The starting design was an 89-residue helical minibinder that lay with its first and fourth helices against a helix-turn-helix transcriptional regulator from Enterobacterales. Nothing was measured: all structures and effects on binding were computed.

Target sequence: MTEHDRSCIMALSQLFPELSPTERRVTIQNSILGQTTQEIAKDSGVDVETIKTHFKRSREKLKCASLQELRGVIMLRILSYNLLPNKSEFGGLIRSK

Starting sequence: SSLAEQLLELTRKLLEMTEDEEVKRLYRKLIAVVEMLAKGEGLEEAEELMREMRDYVRRVAHKGTKEVFAMGGLHYLLKNFYEMVREAQ

Modelled complex:
């Protein structure tokens, strides 16, 4: 995993409070960084089925039926977090309810 | 809420926040196009709007404004939704 990849994962992780740390990493690696499940599995030292399970759980928690829908949700969160004055739903402690 | 509903909600909020008339025109068009796409319609209208949004971004990208960032992200979302609708045809 490159330094750029690690920095991206750290910067975007706060967008996903409903996901576990592992789920956040896998979601960002696949959906933003474009890594395949095989590449992520190799990078993580686990089998592909473990990565698929993490990704499946991520989609379930984010209520997404497809990868394309998940990528859309991710971009929506990036835009909302950066552009809207009320950040309570996405990137702040205030969103905890 | 669905991807379409979330995109509409975001676009409406951004429309209220900007005073740029060209940006407002594009956001209103985006709302209309996304509503059509949610019905499985509007593919040609979406293609035209994607070109207009790209033209806006290319023209003003050097300014690095929040409007440029927003327009680029909304273009990505429109393209994403357009492809989902096109593939369902």
């Amino acid at each position: 995993m490159t330094e750029h990849d690690r920095s991206c994962i750290m910067a975007l992780s706060q967008l996903f409070p409903e996901l576990s740390p592992t789920e956040r990493r896998v979601t960002i690696q696949n959906s933003i960084l474009g890594q395949t499940t095989q590449e992520i599995a190799k990078d993580s030292g686990v089998d592909v089925e473990t990565i698929k399970t993490h990704f499946k759980r991520s989609r379930e928690k984010l209520k997404c039926a497809s990868l394309q829908e998940l990528r859309g949700v991710i971009m929506l969160r990036i835009l909302s977090y950066n552009l809207l004055p009320n950040k309570s739903e996405f990137g702040g402690l205030i969103r905890s309810k | 809420s669905s991807l379409a509903e979330q995109l509409l909600e975001l676009t409406r909020k951004l429309l209220e926040m900007t005073e740029d008339e060209e940006v407002k025109r594009l956001y209103r068009k985006l709302i209309a196009v996304v509503e059509m796409l949610a019905k499985g319609e509007g593919l040609e209208e979406a293609e035209e709007l994607m070109r207009e949004m790209r033209d806006y971004v290319r023209r003003v990208a050097h300014k690095g404004t929040k409007e440029v960032f927003a327009m680029g992200g909304l273009h990505y979302l429109l393209k994403n939704f357009y492809e989902m609708v096109r593939e369902a045809q």

The site was mostly helical and hydrophobic. From binder helix 1, Leu3 rested on target Gly72 and Leu76, while Leu10 met target Leu76, Leu79 and Leu84. From helix 4, Phe69 covered target Leu79, Asn82 and Leu83, and Leu77 sat against target Gly72, Met75 and Leu76. Binder Asn80 and Glu83 hydrogen-bonded to target Gln68. All mutations were in the binder, and each mutant was built on and compared with the best design so far, the parent sequence.

Leu7Phe/Leu10Ala was predicted to be very harmful, and the mutant could not be placed reliably on the target. Alanine probably fell short of the three target leucines that Leu10 had bridged, though phenylalanine might also have crowded target Leu76, which Leu7 had only grazed.

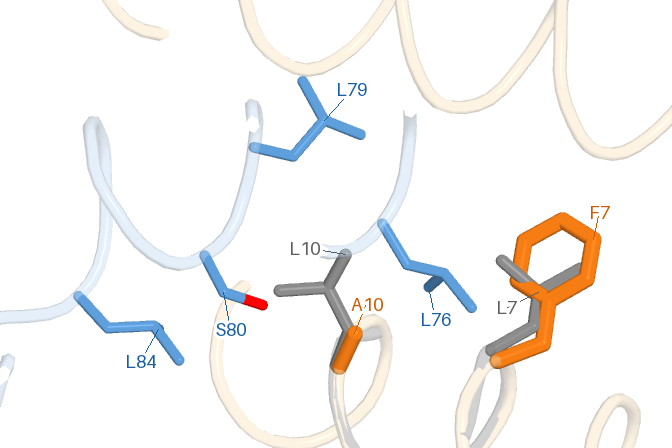
Leu10Ala and Leu7Phe laid onto the parent's pose, with old side chains gray, new ones orange, and target Leu76, Leu79, Ser80 and Leu84 blue. These views use one predicted model apiece and draw its polar contacts as dashes; the text follows the consensus of the predictions, so the two can differ.

Phe69Ile/Tyr76Glu left predicted affinity about the same and was not kept. Ile69 only brushed target Leu79 and Leu83, and Glu76 retained little of the tyrosine's contact with target Met75. Binder Leu10 gained contacts with target Ser80 and Leu93, which may have compensated for the loss of two aromatic rings from helix 4.

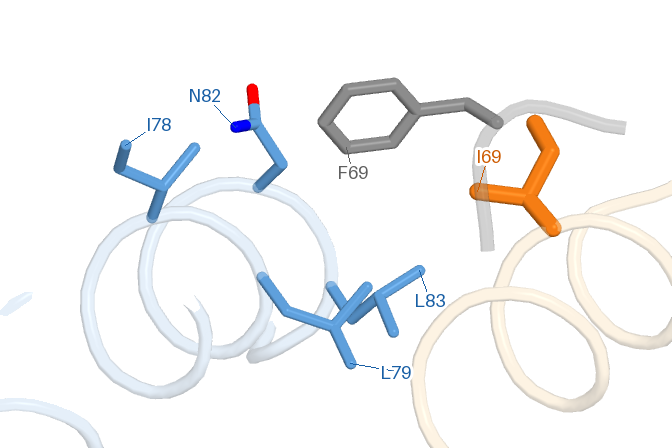
Phe69Ile beside target Ile78, Leu79, Asn82 and Leu83.

Lys66Ala/Tyr76Gln came out behind in the prediction. On binder helix 4, Ala66 hardly reached target Leu83, where the lysine had rested, Gln76 lost target Met75, and Asn80 gave up a hydrogen bond to target Gln68. Since replacing Tyr76 had just been tolerated, losing the lysine's long aliphatic stem was a plausible cause, though unproven.

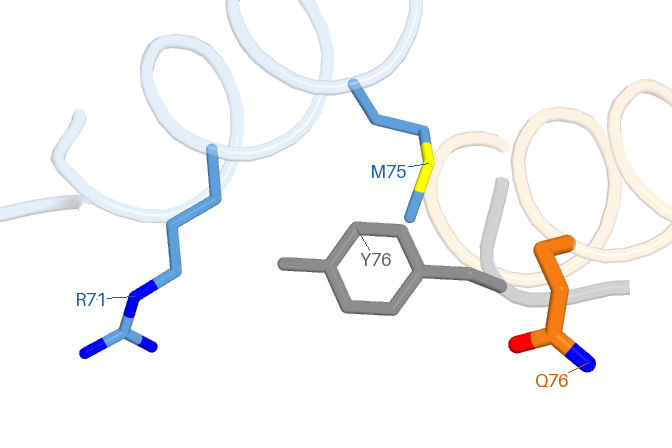
Tyr76Gln with target Arg71 and Met75.

Leu10Val/Phe69Leu was expected to be a much weaker binder, and no dependable complex emerged. Both original side chains had rested on target Leu79, one from each helix, and both replacements were smaller. Position 69 had already accepted an aliphatic residue, so suspicion fell on valine, which is shorter than leucine and less suited to a helix.

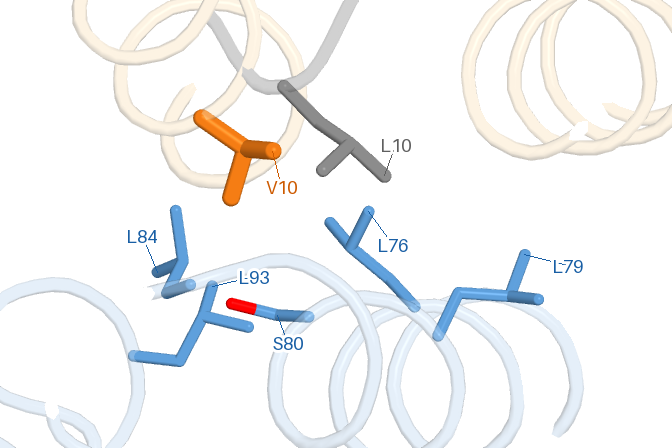
Leu10Val among target Leu76, Leu79, Ser80, Leu84 and Leu93.

With Ser2Asn/Asn80Ser, predicted affinity increased, and this mutant became the parent sequence. Asn2, at the start of helix 1, merely grazed target Lys97, where serine had made no steady contact. Of the asparagine's contacts with target Gln68, binder Ser80 kept only the backbone hydrogen bond. The benefit may have been indirect, as binder Gln6 now hydrogen-bonded to the backbone of target Leu93 and Ile94, and binder Glu9 to target Ser96.

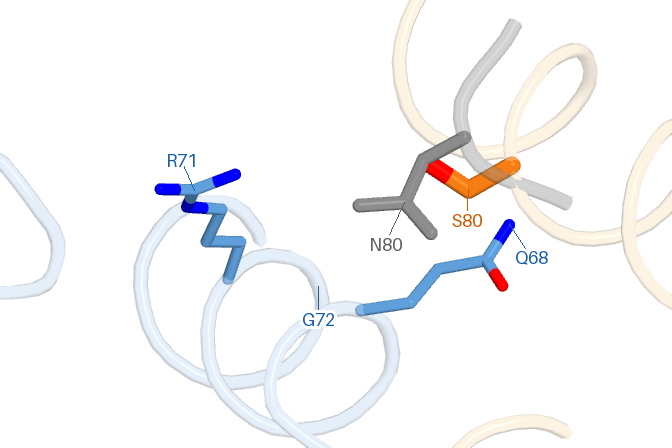
Asn80Ser near target Gln68, Arg71 and Gly72.

Glu83Arg/Met84Arg was predicted to be harmless but no help, so the parent sequence stayed. Both positions, near the end of helix 4, lost touch with target Gln68, and Arg84 only skimmed target Glu69. Binder Ser80 also lost its backbone hydrogen bond to target Gln68. New contacts from binder Ser1 to target Ser96 and Lys97 perhaps offset this.

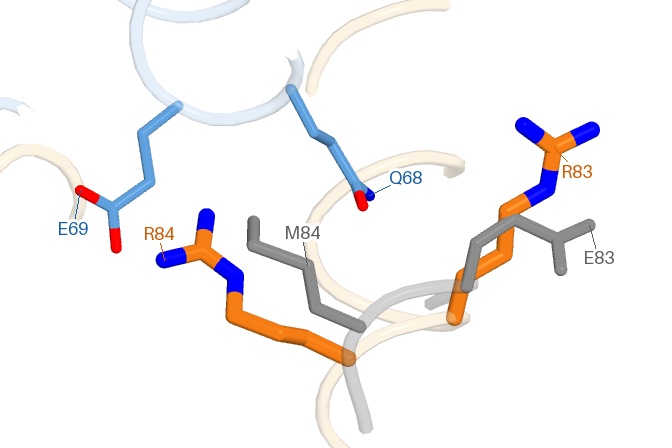
Met84Arg and Glu83Arg with target Gln68 and Glu69.

Glu9Gln/Leu14Phe made no clear difference to predicted affinity and was set aside. On helix 1, Gln9 preserved the glutamate's contact with target Leu93 and hydrogen bond to Ser96, suggesting that neither needed a charge, while Phe14 lay on target Leu83 as leucine had. Binder Lys13 gained a salt bridge to target Glu89, and binder Phe69 lost target Asn82.

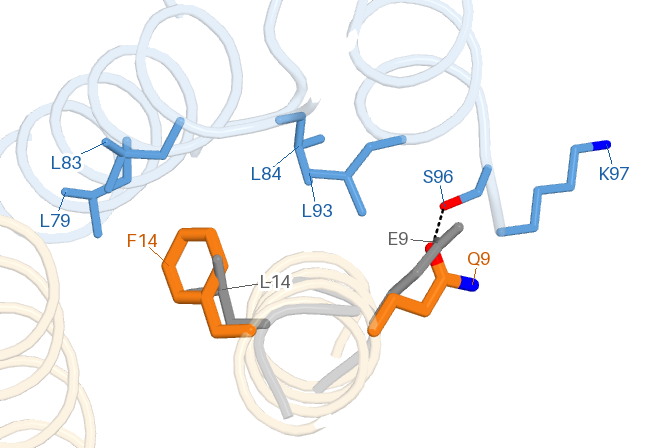
Glu9Gln and Leu14Phe with target Leu79, Leu83, Leu84, Leu93, Ser96 and Lys97.

Phe69Ile/Leu77Glu was expected to reduce affinity greatly. Glu77 hydrogen-bonded to the backbone of target Leu76 but lost Met75, Ile69 barely met target Leu83, and binder Gln6 and Glu9 let go of target Leu93. With Ile69 tolerated earlier, burying a carboxylate on a hydrophobic surface seemed the likelier cost.

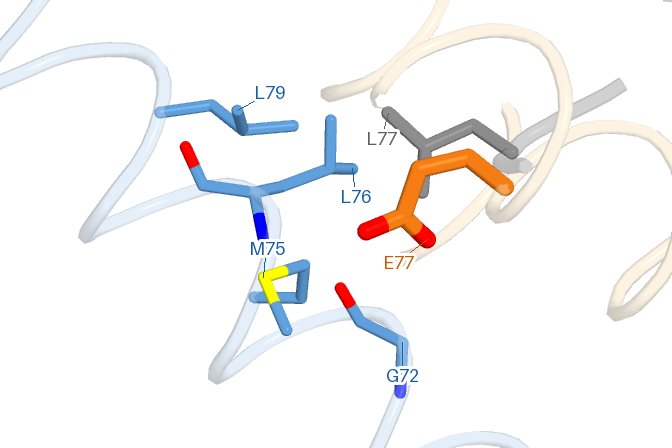
Leu77Glu against target Gly72, Met75, Leu76 and Leu79.

For Leu3Phe/Leu10Glu, predicted affinity decreased sharply, with no trustworthy placement. A charge probably suited the target's leucine cluster poorly, and a ring may not have fitted where Leu3 had met target Gly72, Val73 and Leu76.

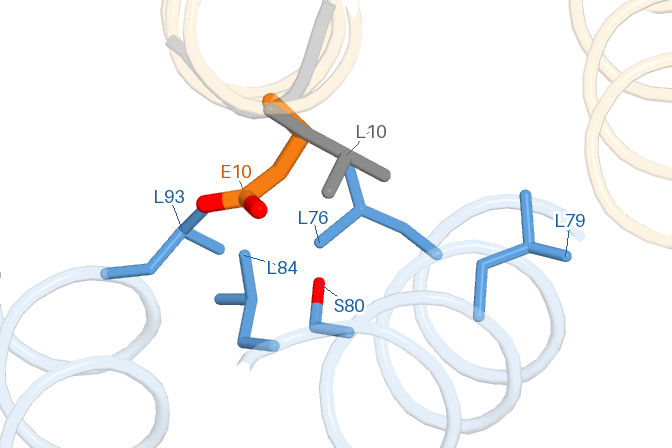
Leu10Glu laid onto the parent's pose, with target Leu76, Leu79, Ser80, Leu84 and Leu93.

Glu9Tyr/Gly73Tyr fell far behind in the prediction and did not dock convincingly. Binder Gly73, on helix 4, had lain close to target Met75 and Leu79, likely leaving no room for a ring. Replacing Glu9 also put its hydrogen bond to target Ser96 at risk.

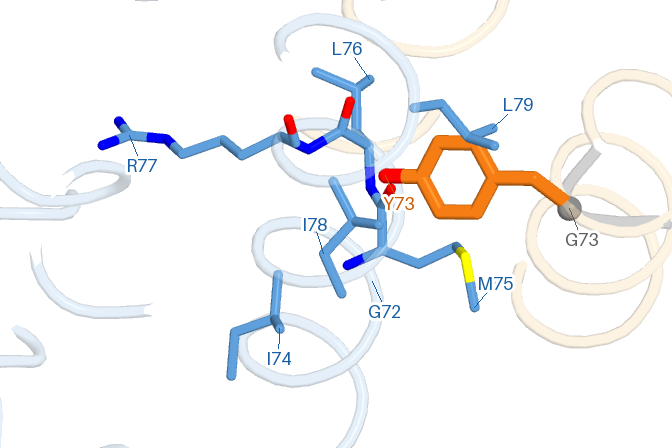
Gly73Tyr laid onto the parent's pose, with target residues including Gly72, Met75, Leu76 and Leu79.

Leu10Phe/Lys66Phe was predicted to be strongly harmful, leaving the binding mode uncertain. Hydrophobicity alone seemed insufficient: a rigid ring may have fitted badly in Leu10's place among target Leu79, Leu84 and Leu93, or where Lys66 had leaned on target Leu83.

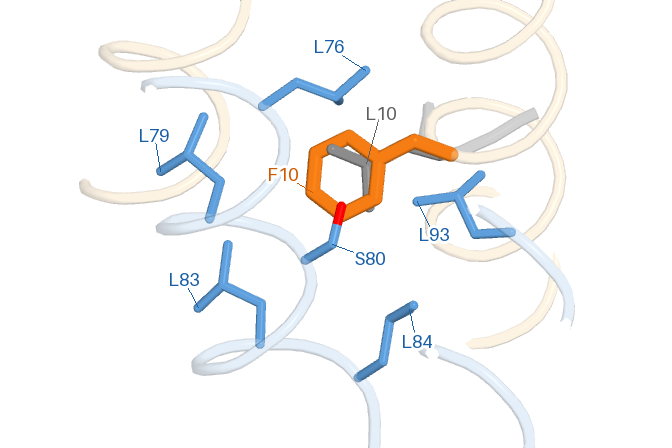
Leu10Phe among target Leu76, Leu79, Ser80, Leu83, Leu84 and Leu93.

Arg54Glu/Leu77Ala was expected to be a much stronger binder and became the parent sequence. Ala77 touched only target Leu76, and position 54, on helix 3, had no steady target contact before or after. Binder Gln6 released target Leu76, Leu93 and Ile94, while the backbones of binder Asn2 and Leu3 hydrogen-bonded to target Glu69, and Asn2 to the backbone of target Leu62. The smaller alanine may have let the binder reseat, but neither mutation was tested alone.

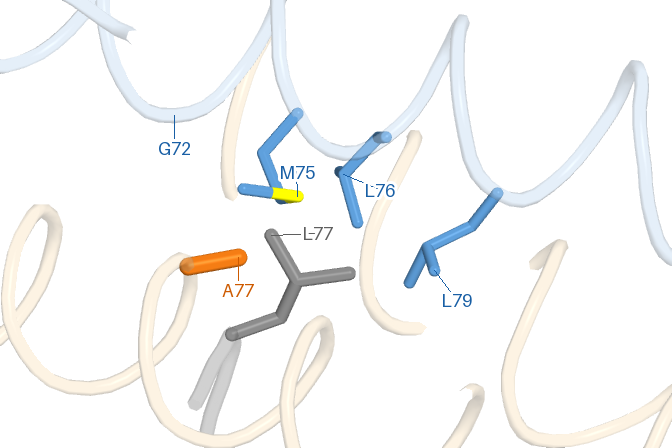
Leu77Ala facing target Gly72, Met75, Leu76 and Leu79.

Leu14Phe/Ser80Asn was predicted to be helpful and was carried forward. Phe14 reached target Leu79 and Leu84 as well as Leu83, and Asn80 settled against target Gln68 and Arg71, which serine had only brushed. Binder Leu10 also regained target Leu76. Phe14 had earlier been part of a neutral pair and binder Ser80 of a favorable one, so their value probably depended on the surrounding sequence.

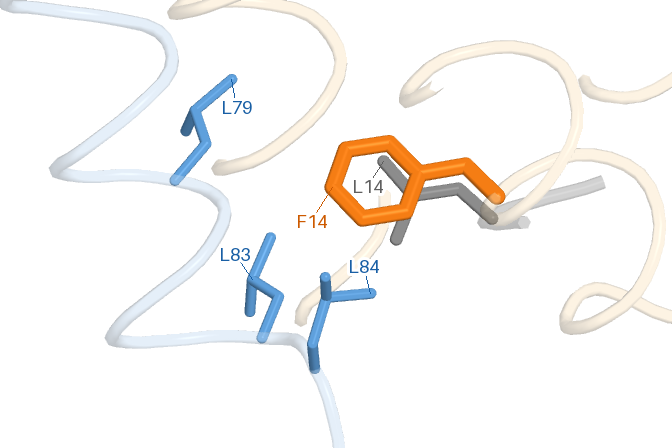
Leu14Phe beside target Leu79, Leu83 and Leu84.

Leu3Phe/Tyr76Pro brought a large decrease in predicted affinity, and no reliable complex formed. Proline probably distorted helix 4, and it could not replace the tyrosine's hydrogen bond to the backbone of target Ser31. Phe3 may also have crowded target Glu69 and Gly72.

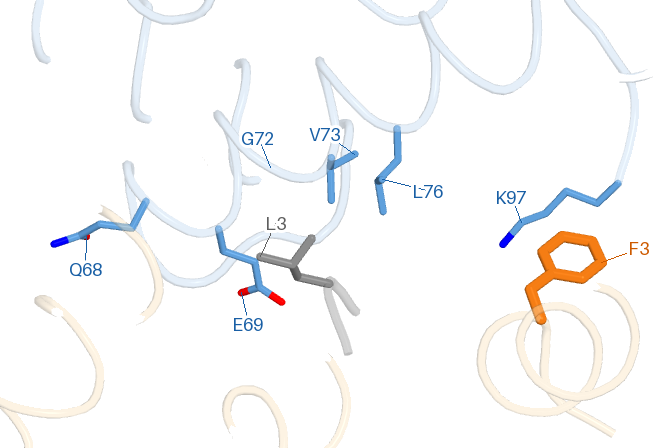
Leu3Phe laid onto the parent's pose, with target Gln68, Glu69, Gly72, Val73, Leu76 and Lys97.

Leu10Val/Asn80Tyr came out far behind in the prediction. Val10 kept target Leu76 but lost Leu79 and Leu84, whereas Tyr80 still lay on target Gln68 and Arg71. That suggested the shortened residue 10 was the main problem.

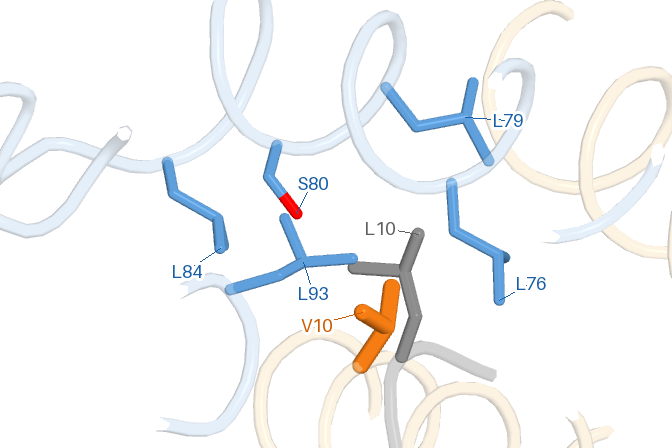
Leu10Val with target Leu76, Leu79, Ser80, Leu84 and Leu93.

Gly73Arg/Tyr76Asp was expected to reduce affinity severely. Arg73 pressed on target Leu79, which binder Leu10 no longer reached, and Asp76 kept target Met75 but lost Ser31 and Arg71. The arginine may have wedged the surfaces apart, and both mutations put charge on a largely nonpolar patch.

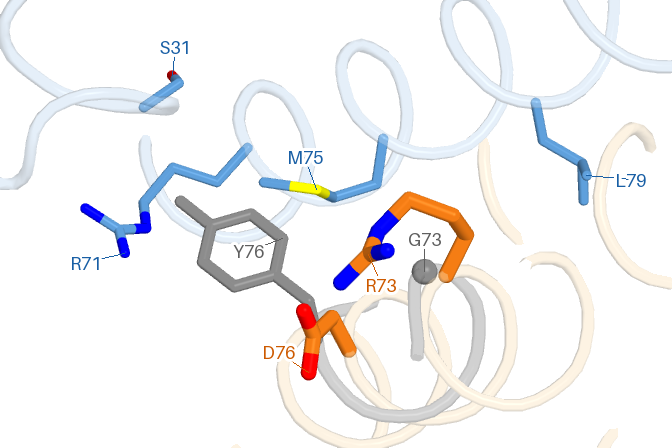
Tyr76Asp and Gly73Arg with target Ser31, Arg71, Met75 and Leu79.

The best design overall was the starting sequence with Ser2Asn/Leu14Phe/Arg54Glu/Leu77Ala, position 80 having returned to asparagine. It was predicted to bind far better than the start, through a confidently modelled interface.

Final sequence: SNLAEQLLELTRKFLEMTEDEEVKRLYRKLIAVVEMLAKGEGLEEAEELMREMEDYVRRVAHKGTKEVFAMGGLHYALKNFYEMVREAQ

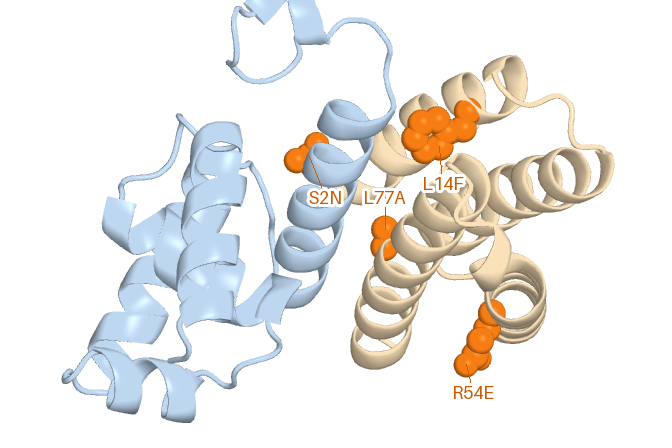
The final complex, with the target pale blue, the binder pale orange and side chains that differ from the start as orange spheres.

The predictions favored a close hydrophobic fit over target Leu76, Leu79, Leu83 and Leu84. Binder Leu10 appeared central, since every mutant that replaced it fared far worse, though always with a second mutation. Around it, the preferred binder had leucine at 3, phenylalanine at 14 and 69, a long side chain at 66, and small residues at 73 and 77. At the rim, the binder's N-terminus hydrogen-bonded to target Glu69, while binder Tyr76 and Asn80 together covered target Gln68, Arg71 and Met75. The predictions argued against resizing binder residue 10, charge at 10 or 77, bulk at 73, phenylalanine at 3 and proline within helix 4.